# Tuning a nanobody against a sigma-70 region 2 domain protein

The target, an RNA polymerase sigma-70 region 2 domain-containing protein from Propioniciclava: MDAEAFDRYFTARYPVLVGHVTAMWGDPDAAAAAVQEACVRARTKRREFGRHPHPDAWIRTVARNLLTDGWRPRQRPHQQRAGRRRPPRPPPRRPW

The starting nanobody: QVQLQESGGGLVQAGGSLRLSCAASGSTSSISGAGWYRQAPGKQRELVAVILGSATYYADSVKGRFTISRDNAKNTVYLQMDSLRPEDTAVYYCNAFIPGGGITLYWGQGTQVTVSS

Predicted structure:
């Protein structure tokens, strides 16, 4: 998937994906930021992302994993609630 | 090391315009994607706009009035705010993804926008 194709995908799907993750997580601010990061990761690795049969599911899975693993945007040192020893897991190769 | 600094906020009359800037410092890498969020007193922070590559997204409440843009040479993201309304009054925050061993999301400290009638 080239950059132009990814950018068309983002334009079409970002708001829908934010809505889906918000319904799952319940916090629209956190959901928007998590989906934003998932999309940045997908764009950075567009070749790998373009090979996935279910791109929406990939984005939702990455965003959900970020949120459930205690991922937080860097803002303040006091936001490291968990101090988790395990790194975030990679997304599943299969949807859901 | 990497810091985002918002600027361009202030007091403006309804119908006026402001341009917010979000400048990244402390990195040699370009901004990979960025967003603007806002928080009015007593309300939850809400998404305003996102830019990723050439693609943009706007909240319905600002569509047609606000424009997000990026200048990669200056490592700066902008929010042009036109036809401002009192309900746009908020602290505006930018965030940006900057590569540096992994992609990390950074948030700025915020800039106050106050729109008077």
């Amino acid at each position: 998937m080239d950059a132009e194709a990814f950018d068309r995908y983002f334009t079409a799907r970002y708001p829908v994906l934010v809505g889906h993750v918000t319904a799952m997580w319940g916090d629209p601010d956190a959901a928007a930021a998590a989906v934003q990061e998932a999309c940045v990761r997908a764009r950075t690795k567009r070749r790998e992302f373009g090979r996935h049969p279910h791109p929406d599911a990939w984005i939702r899975t990455v965003a959900r994993n970020l949120l459930t693993d205690g991922w937080r945007p860097r803002q303040r040192p006091h936001q490291q609630r968990a101090g988790r020893r395990r790194p975030p897991r990679p997304p599943p190769r299969r949807p859901w | 090391q990497v810091q985002l600094q918002e600027s361009g906020g202030g007091l403006v009359q309804a119908g006026g315009s402001l341009r917010l800037s979000c400048a990244a410092s402390g990195s040699t890498s370009s901004i990979s994607g960025a967003g603007w969020y806002r928080q009015a007193p007593g309300k939850q922070r809400e998404l305003v706009a996102v830019i990723l590559g050439s693609a943009t997204y706007y909240a319905d409440s600002v569509k047609g009035r606000f424009t997000i843009s990026r200048d990669n040479a200056k490592n700066t993201v902008y929010l042009q705010m036109d036809s401002l309304r009192p309900e746009d009054t908020a602290v505006y925050y930018c965030n940006a993804f900057i590569p540096g061993g992994g992609i990390t999301l950074y948030w700025g400290q915020g800039t106050q926008v106050t729109v008077s009638s």

The site is mostly helical. The nanobody's CDR2 covers target Asp7, Phe10, Tyr14 and their neighbors, its framework meets Asp29, Ala32 and Gln36, and CDR3 reaches a target loop around Trp71 and Arg74. Numbering is sequential along each chain, not by an antibody scheme.

All structures and binding outcomes here are computed predictions, not laboratory measurements. Each round makes one nanobody substitution in the parent, the best design so far.

## Round 1: Ile103Gln

Ile103 in CDR3 only grazes target Glu37. What does a polar glutamine do here?

The variant is predicted to bind better and becomes the parent. Gln103 lies against target Arg41, while framework Tyr37 gains contact with target Ala32 and Ala33, including a hydrogen bond to the Ala33 backbone. Glutamine probably suits these charged surroundings better than isoleucine.

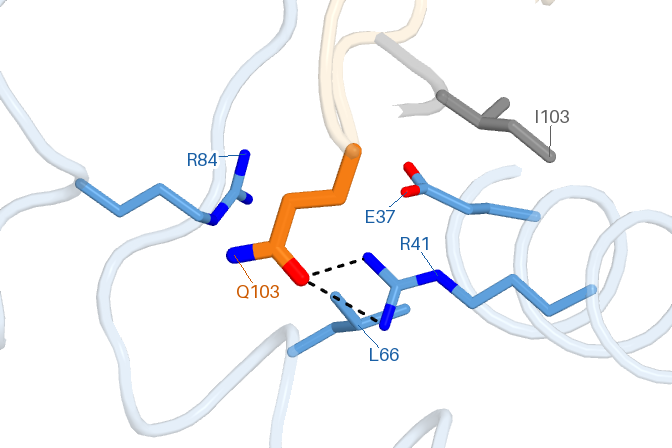
Ile103Gln near target Glu37 and Arg41, with the old side chain gray, the new one orange and target residues blue. Here and below, any dashes link polar atoms that lie close in one sampled model; only those that persist from model to model count as bonds in the text.

## Round 2: Ala34Ser

Ala34 in CDR1 brushes target Gln36. Does adding a hydroxyl matter?

Predicted affinity is lower. Serine makes the same faint contact, so the contacts leave the drop unexplained.

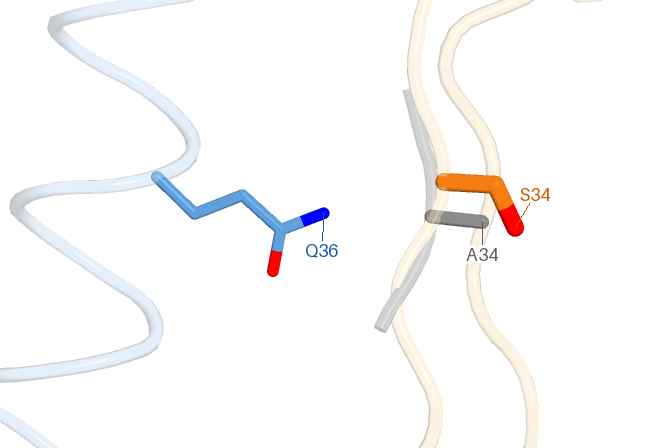
Ala34Ser beside target Gln36.

## Round 3: Tyr106Glu

In the parent, CDR3's Tyr106 makes only slight contact with target Arg74. How does an opposite charge fare beside that arginine?

It underperforms in silico, although Glu106 rests against Arg74 and forms a salt bridge. An ion pair on a loop may not repay the cost of shedding water.

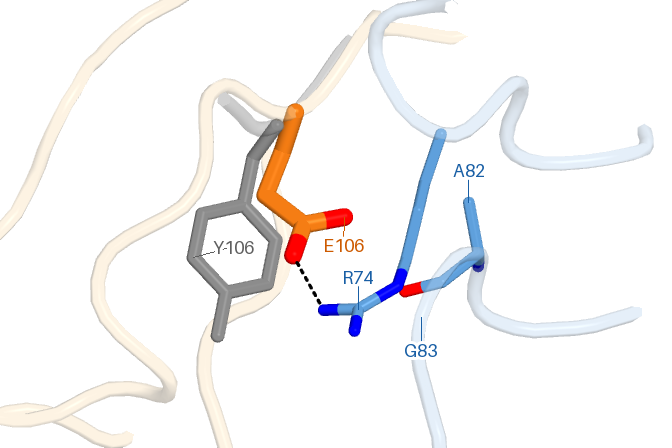
Tyr106Glu with target Arg74, Ala82 and Gly83.

## Round 4: Leu105Ala

Leu105 in CDR3 nestles against target Ala33, Gln36 and Trp71. What follows from trimming it to alanine?

The calculation strongly disfavors it. Ala105 touches Trp71 and Pro73 and forms a backbone hydrogen bond with Arg74, but leaves the helix. Nanobody Tyr37 also loses target Ala33, and Leu47 loses Ala32, suggesting that leucine helps seat the framework.

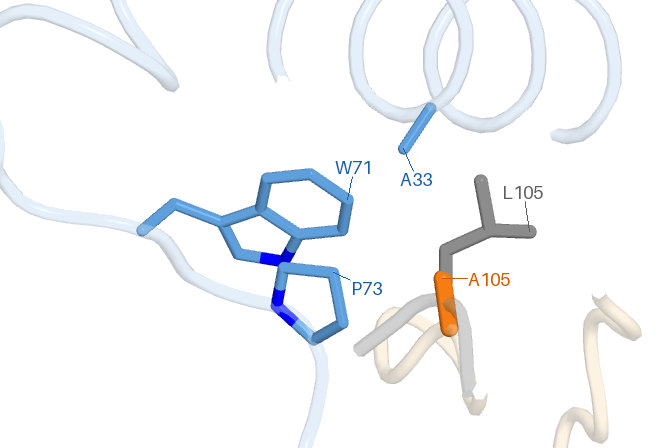
Leu105Ala with target Ala33, Trp71 and Pro73.

## Round 5: Tyr57Trp

Tyr57 in CDR2 lies on target Tyr14 and Pro15. How does a larger ring compare?

It is predicted to bind far worse. Tryptophan keeps both contacts, but nanobody Tyr37 loses its bond to target Ala33, and Val50 loses Gln36. The extra bulk may nudge the nanobody out of position.

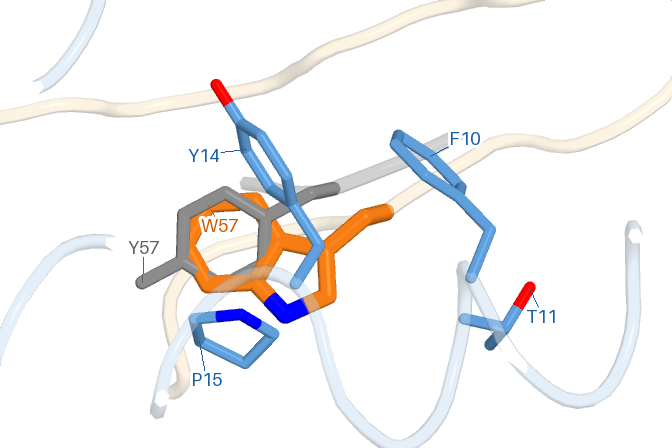
Tyr57Trp with target Phe10, Thr11, Tyr14 and Pro15.

## Round 6: Leu105Phe

What if Leu105, between target Ala33, Gln36 and Trp71, becomes aromatic?

Predicted affinity is much lower. Phe105 meets Glu37, Trp71 and Pro73 instead, and nanobody Tyr37 loses its Ala32 contact and Ala33 bond. With alanine also disfavored, shape seems to matter beyond hydrophobicity.

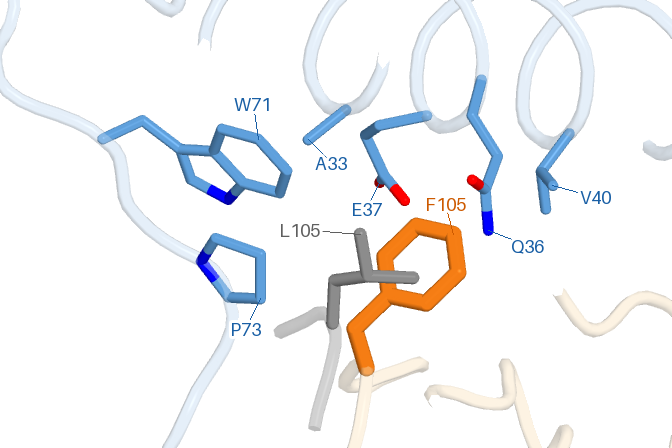
Leu105Phe among target Ala33, Gln36, Glu37, Trp71 and Pro73.

## Round 7: Leu52Tyr

Leu52 in CDR2 sits among target Phe10, Cys39, Val40 and Arg43. What does tyrosine do in this largely nonpolar hollow?

The variant underperforms badly in silico, with no reliable binding pose. The ring and hydroxyl may be too much for the space.

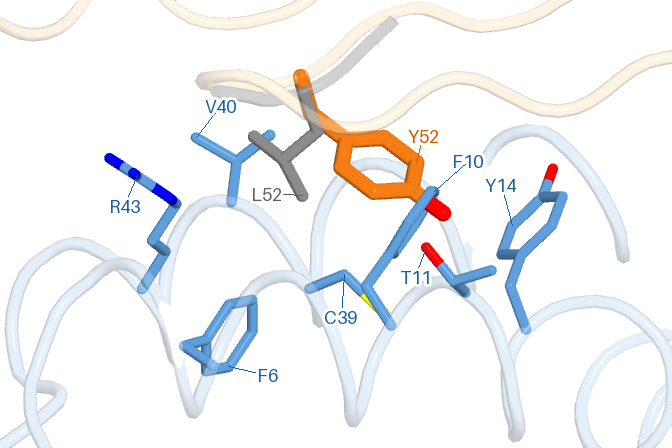
Leu52Tyr laid onto the parent's pose, near target Phe10, Cys39, Val40 and Arg43.

## Round 8: Gly35Val

Gly35 in CDR1 just reaches target Gln36. What happens when it gains a branched side chain?

Valine is heavily disfavored by the calculation, and the complex cannot be placed with confidence. It may crowd Gln36 or neighboring nanobody residues.

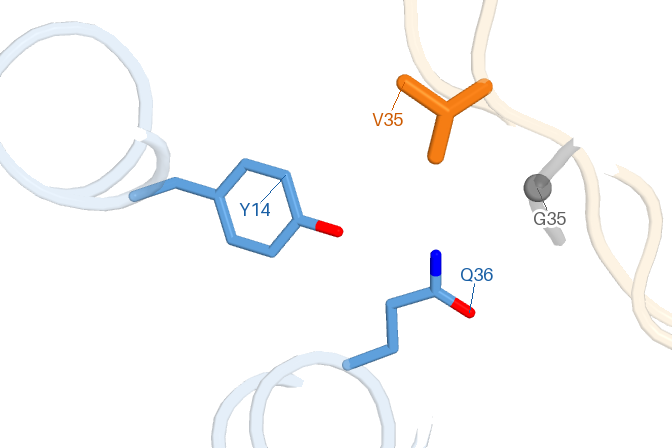
Gly35Val with target Tyr14 and Gln36.

## Round 9: Ser54Gly

Ser54 in CDR2 hydrogen-bonds to target Asp7 through both backbone and side chain. What is the effect of removing the side chain?

The variant is predicted to bind worse. Only the backbone bond remains, so the hydroxyl may contribute in this parent.

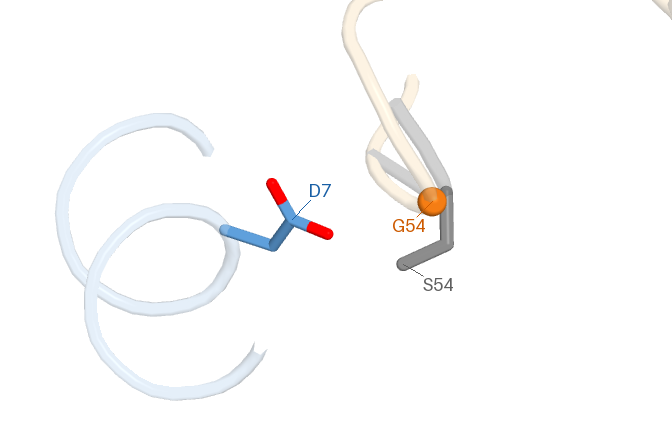
Ser54Gly beside target Asp7.

## Round 10: Ser54Asp

How does aspartate compare with Ser54 and its two bonds to target Asp7?

Predicted affinity falls sharply. Both bonds vanish, as does the one from nanobody Tyr37 to target Ala33. Asp54 puts a negative charge close to Asp7, and repulsion is the likely cause.

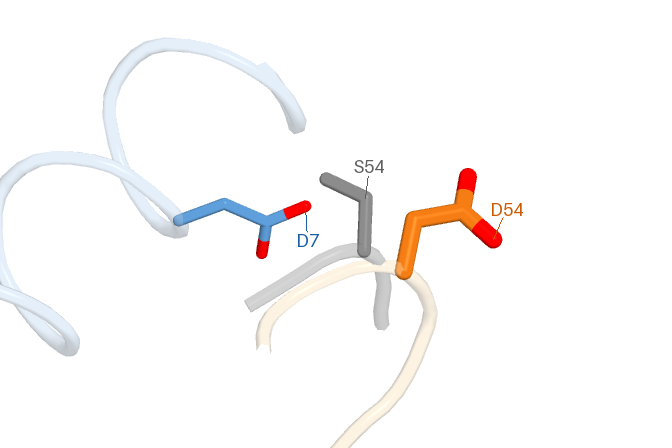
Ser54Asp beside target Asp7.

## Round 11: Leu105Val

Valine is one carbon smaller than leucine. What does it do in place of Leu105, against target Ala33, Gln36 and Trp71?

It performs far below the parent in silico. Val105 merely skims Glu37, Trp71 and Arg74, and nanobody Tyr37 loses both Ala32 and Ala33. Leucine's particular reach and shape appear to matter.

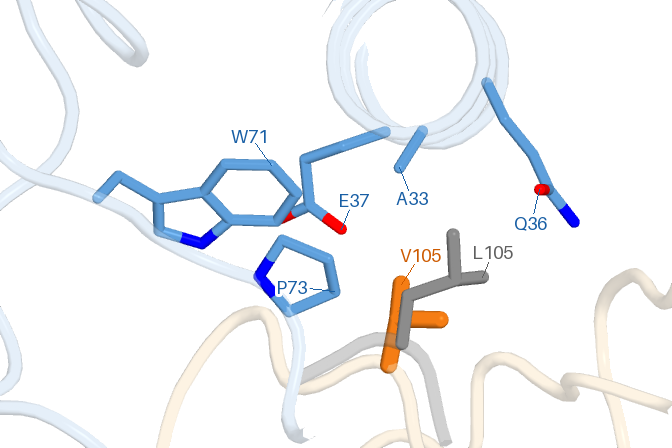
Leu105Val among target Ala33, Gln36, Glu37, Trp71 and Pro73.

## Round 12: Val50Thr

Val50 in CDR2 presses against target Phe10, Tyr14 and Gln36. How does the similarly shaped threonine fare?

It is predicted to bind much worse, and no dependable pose emerges. A hydroxyl buried against two aromatic rings probably gives up water without finding a partner.

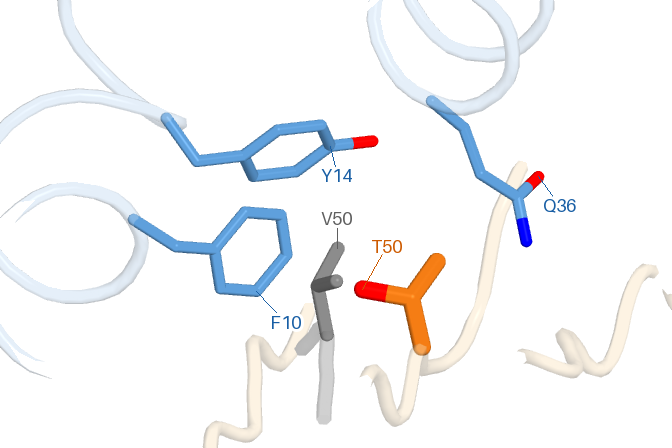
Val50Thr with target Phe10, Tyr14 and Gln36.

## Round 13: Tyr106Leu

What comes of replacing Tyr106, lightly touching target Arg74, with leucine?

The variant outperforms the parent in silico and replaces it. Leu106 has no stable target contact, but nanobody Thr104 gains a hydrogen bond to target Glu37, while Leu105 releases Trp71. The benefit seems indirect, perhaps from CDR3 settling toward the helix.

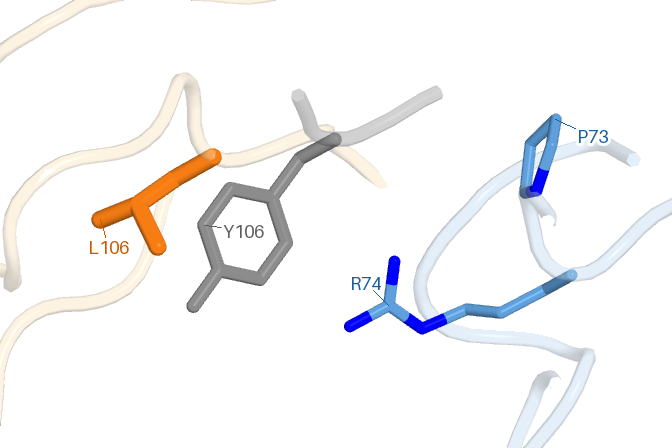
Tyr106Leu near target Pro73 and Arg74.

## Round 14: Ala55Thr

Ala55 in CDR2 tucks against target Asp7 and Phe10. What does a larger, polar side chain change?

The calculation disfavors it by a wide margin. Thr55 keeps Asp7 but loses Phe10, and nanobody Thr104 loses its bond to target Glu37. The spot seems too snug for threonine.

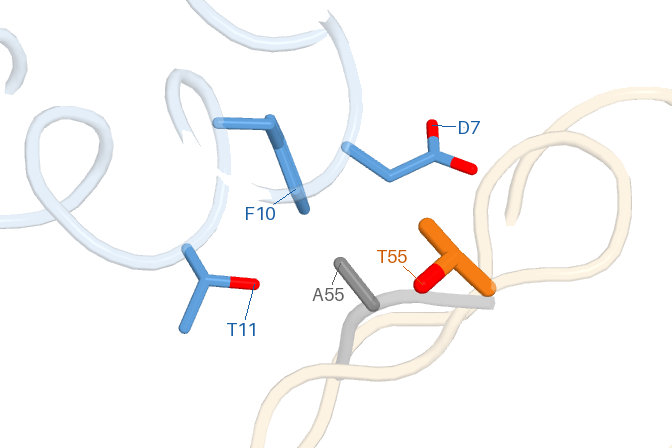
Ala55Thr with target Asp7, Phe10 and Thr11.

## Round 15: Leu52Glu

Leu52 contacts target Arg43 as well as Phe10, Cys39 and Val40. How does glutamate do here?

Predicted affinity is far lower, with no trustworthy pose. Burying a charge likely costs more than Arg43 could return. Together with the tyrosine result, this points to a hollow suited to a medium-sized nonpolar residue.

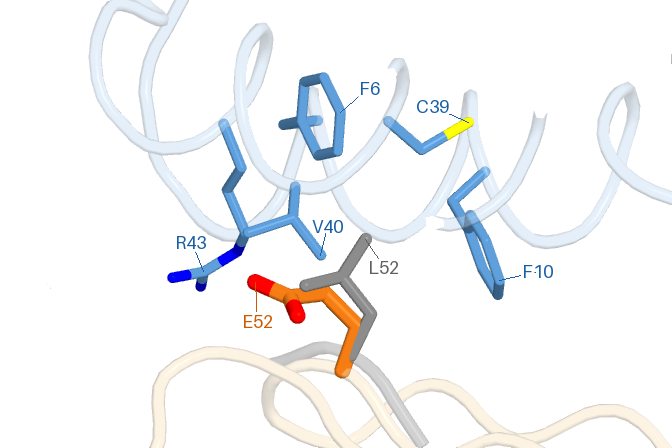
Leu52Glu laid onto the parent's pose, near target Phe10, Cys39, Val40 and Arg43.

## Round 16: Ser54Gly

Ser54 still bonds twice to target Asp7. What does glycine do now that the parent carries Leu106?

Predicted binding is about unchanged, and the parent stays. Glycine again keeps only the backbone bond. The contacts do not explain the difference from round 9, so the hydroxyl's value is uncertain.

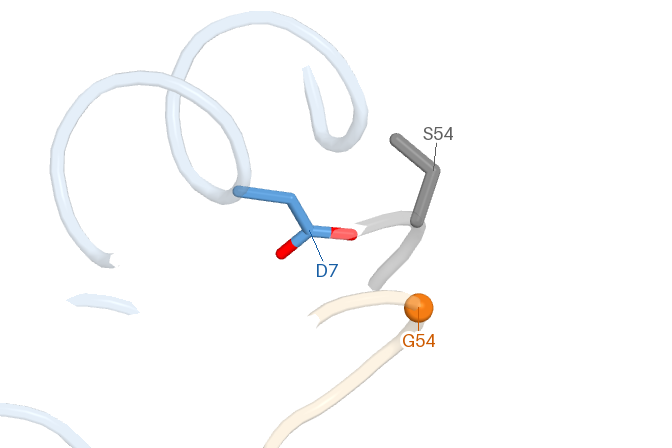
Ser54Gly beside target Asp7.

## What this target wants

The best design is Ile103Gln + Tyr106Leu, predicted to bind far better than the start, with a confidently modelled interface.

Its sequence: QVQLQESGGGLVQAGGSLRLSCAASGSTSSISGAGWYRQAPGKQRELVAVILGSATYYADSVKGRFTISRDNAKNTVYLQMDSLRPEDTAVYYCNAFIPGGGQTLLWGQGTQVTVSS

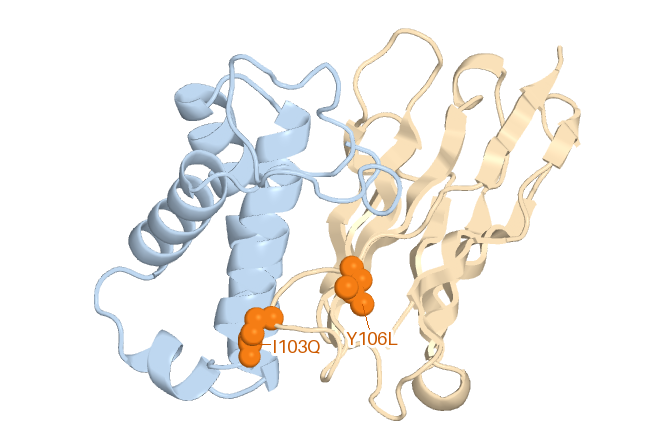
The final complex, with the target pale blue, the nanobody pale orange and the Ile103Gln + Tyr106Leu side chains as orange spheres.

The predictions favor a closely fitted, nonpolar CDR2 core: Val50, Leu52 and Ala55 around target Phe10, with Tyr57 over target Tyr14 and Pro15. Facing target Asp7, they favor an uncharged residue at 54 that keeps the backbone bond, with serine the safer choice.

Along the helix bearing target Gln36 and Glu37, they favor nanobody Gly35, Leu105 and a polar Gln103, with leucine at 106 helping indirectly. Nanobody Tyr37, Asn95 and Thr104 supply hydrogen bonds here, and Arg45 pairs with target Asp29, though none of these four was varied.

The predictions argue against extra bulk at nanobody positions 35, 52, 55 and 57, polarity at 34, 50 or 52, negative charge at 54, and resizing Leu105. Even a salt bridge to target Arg74 brings no predicted gain, so fit against the helices appears to matter more than contact with the loop.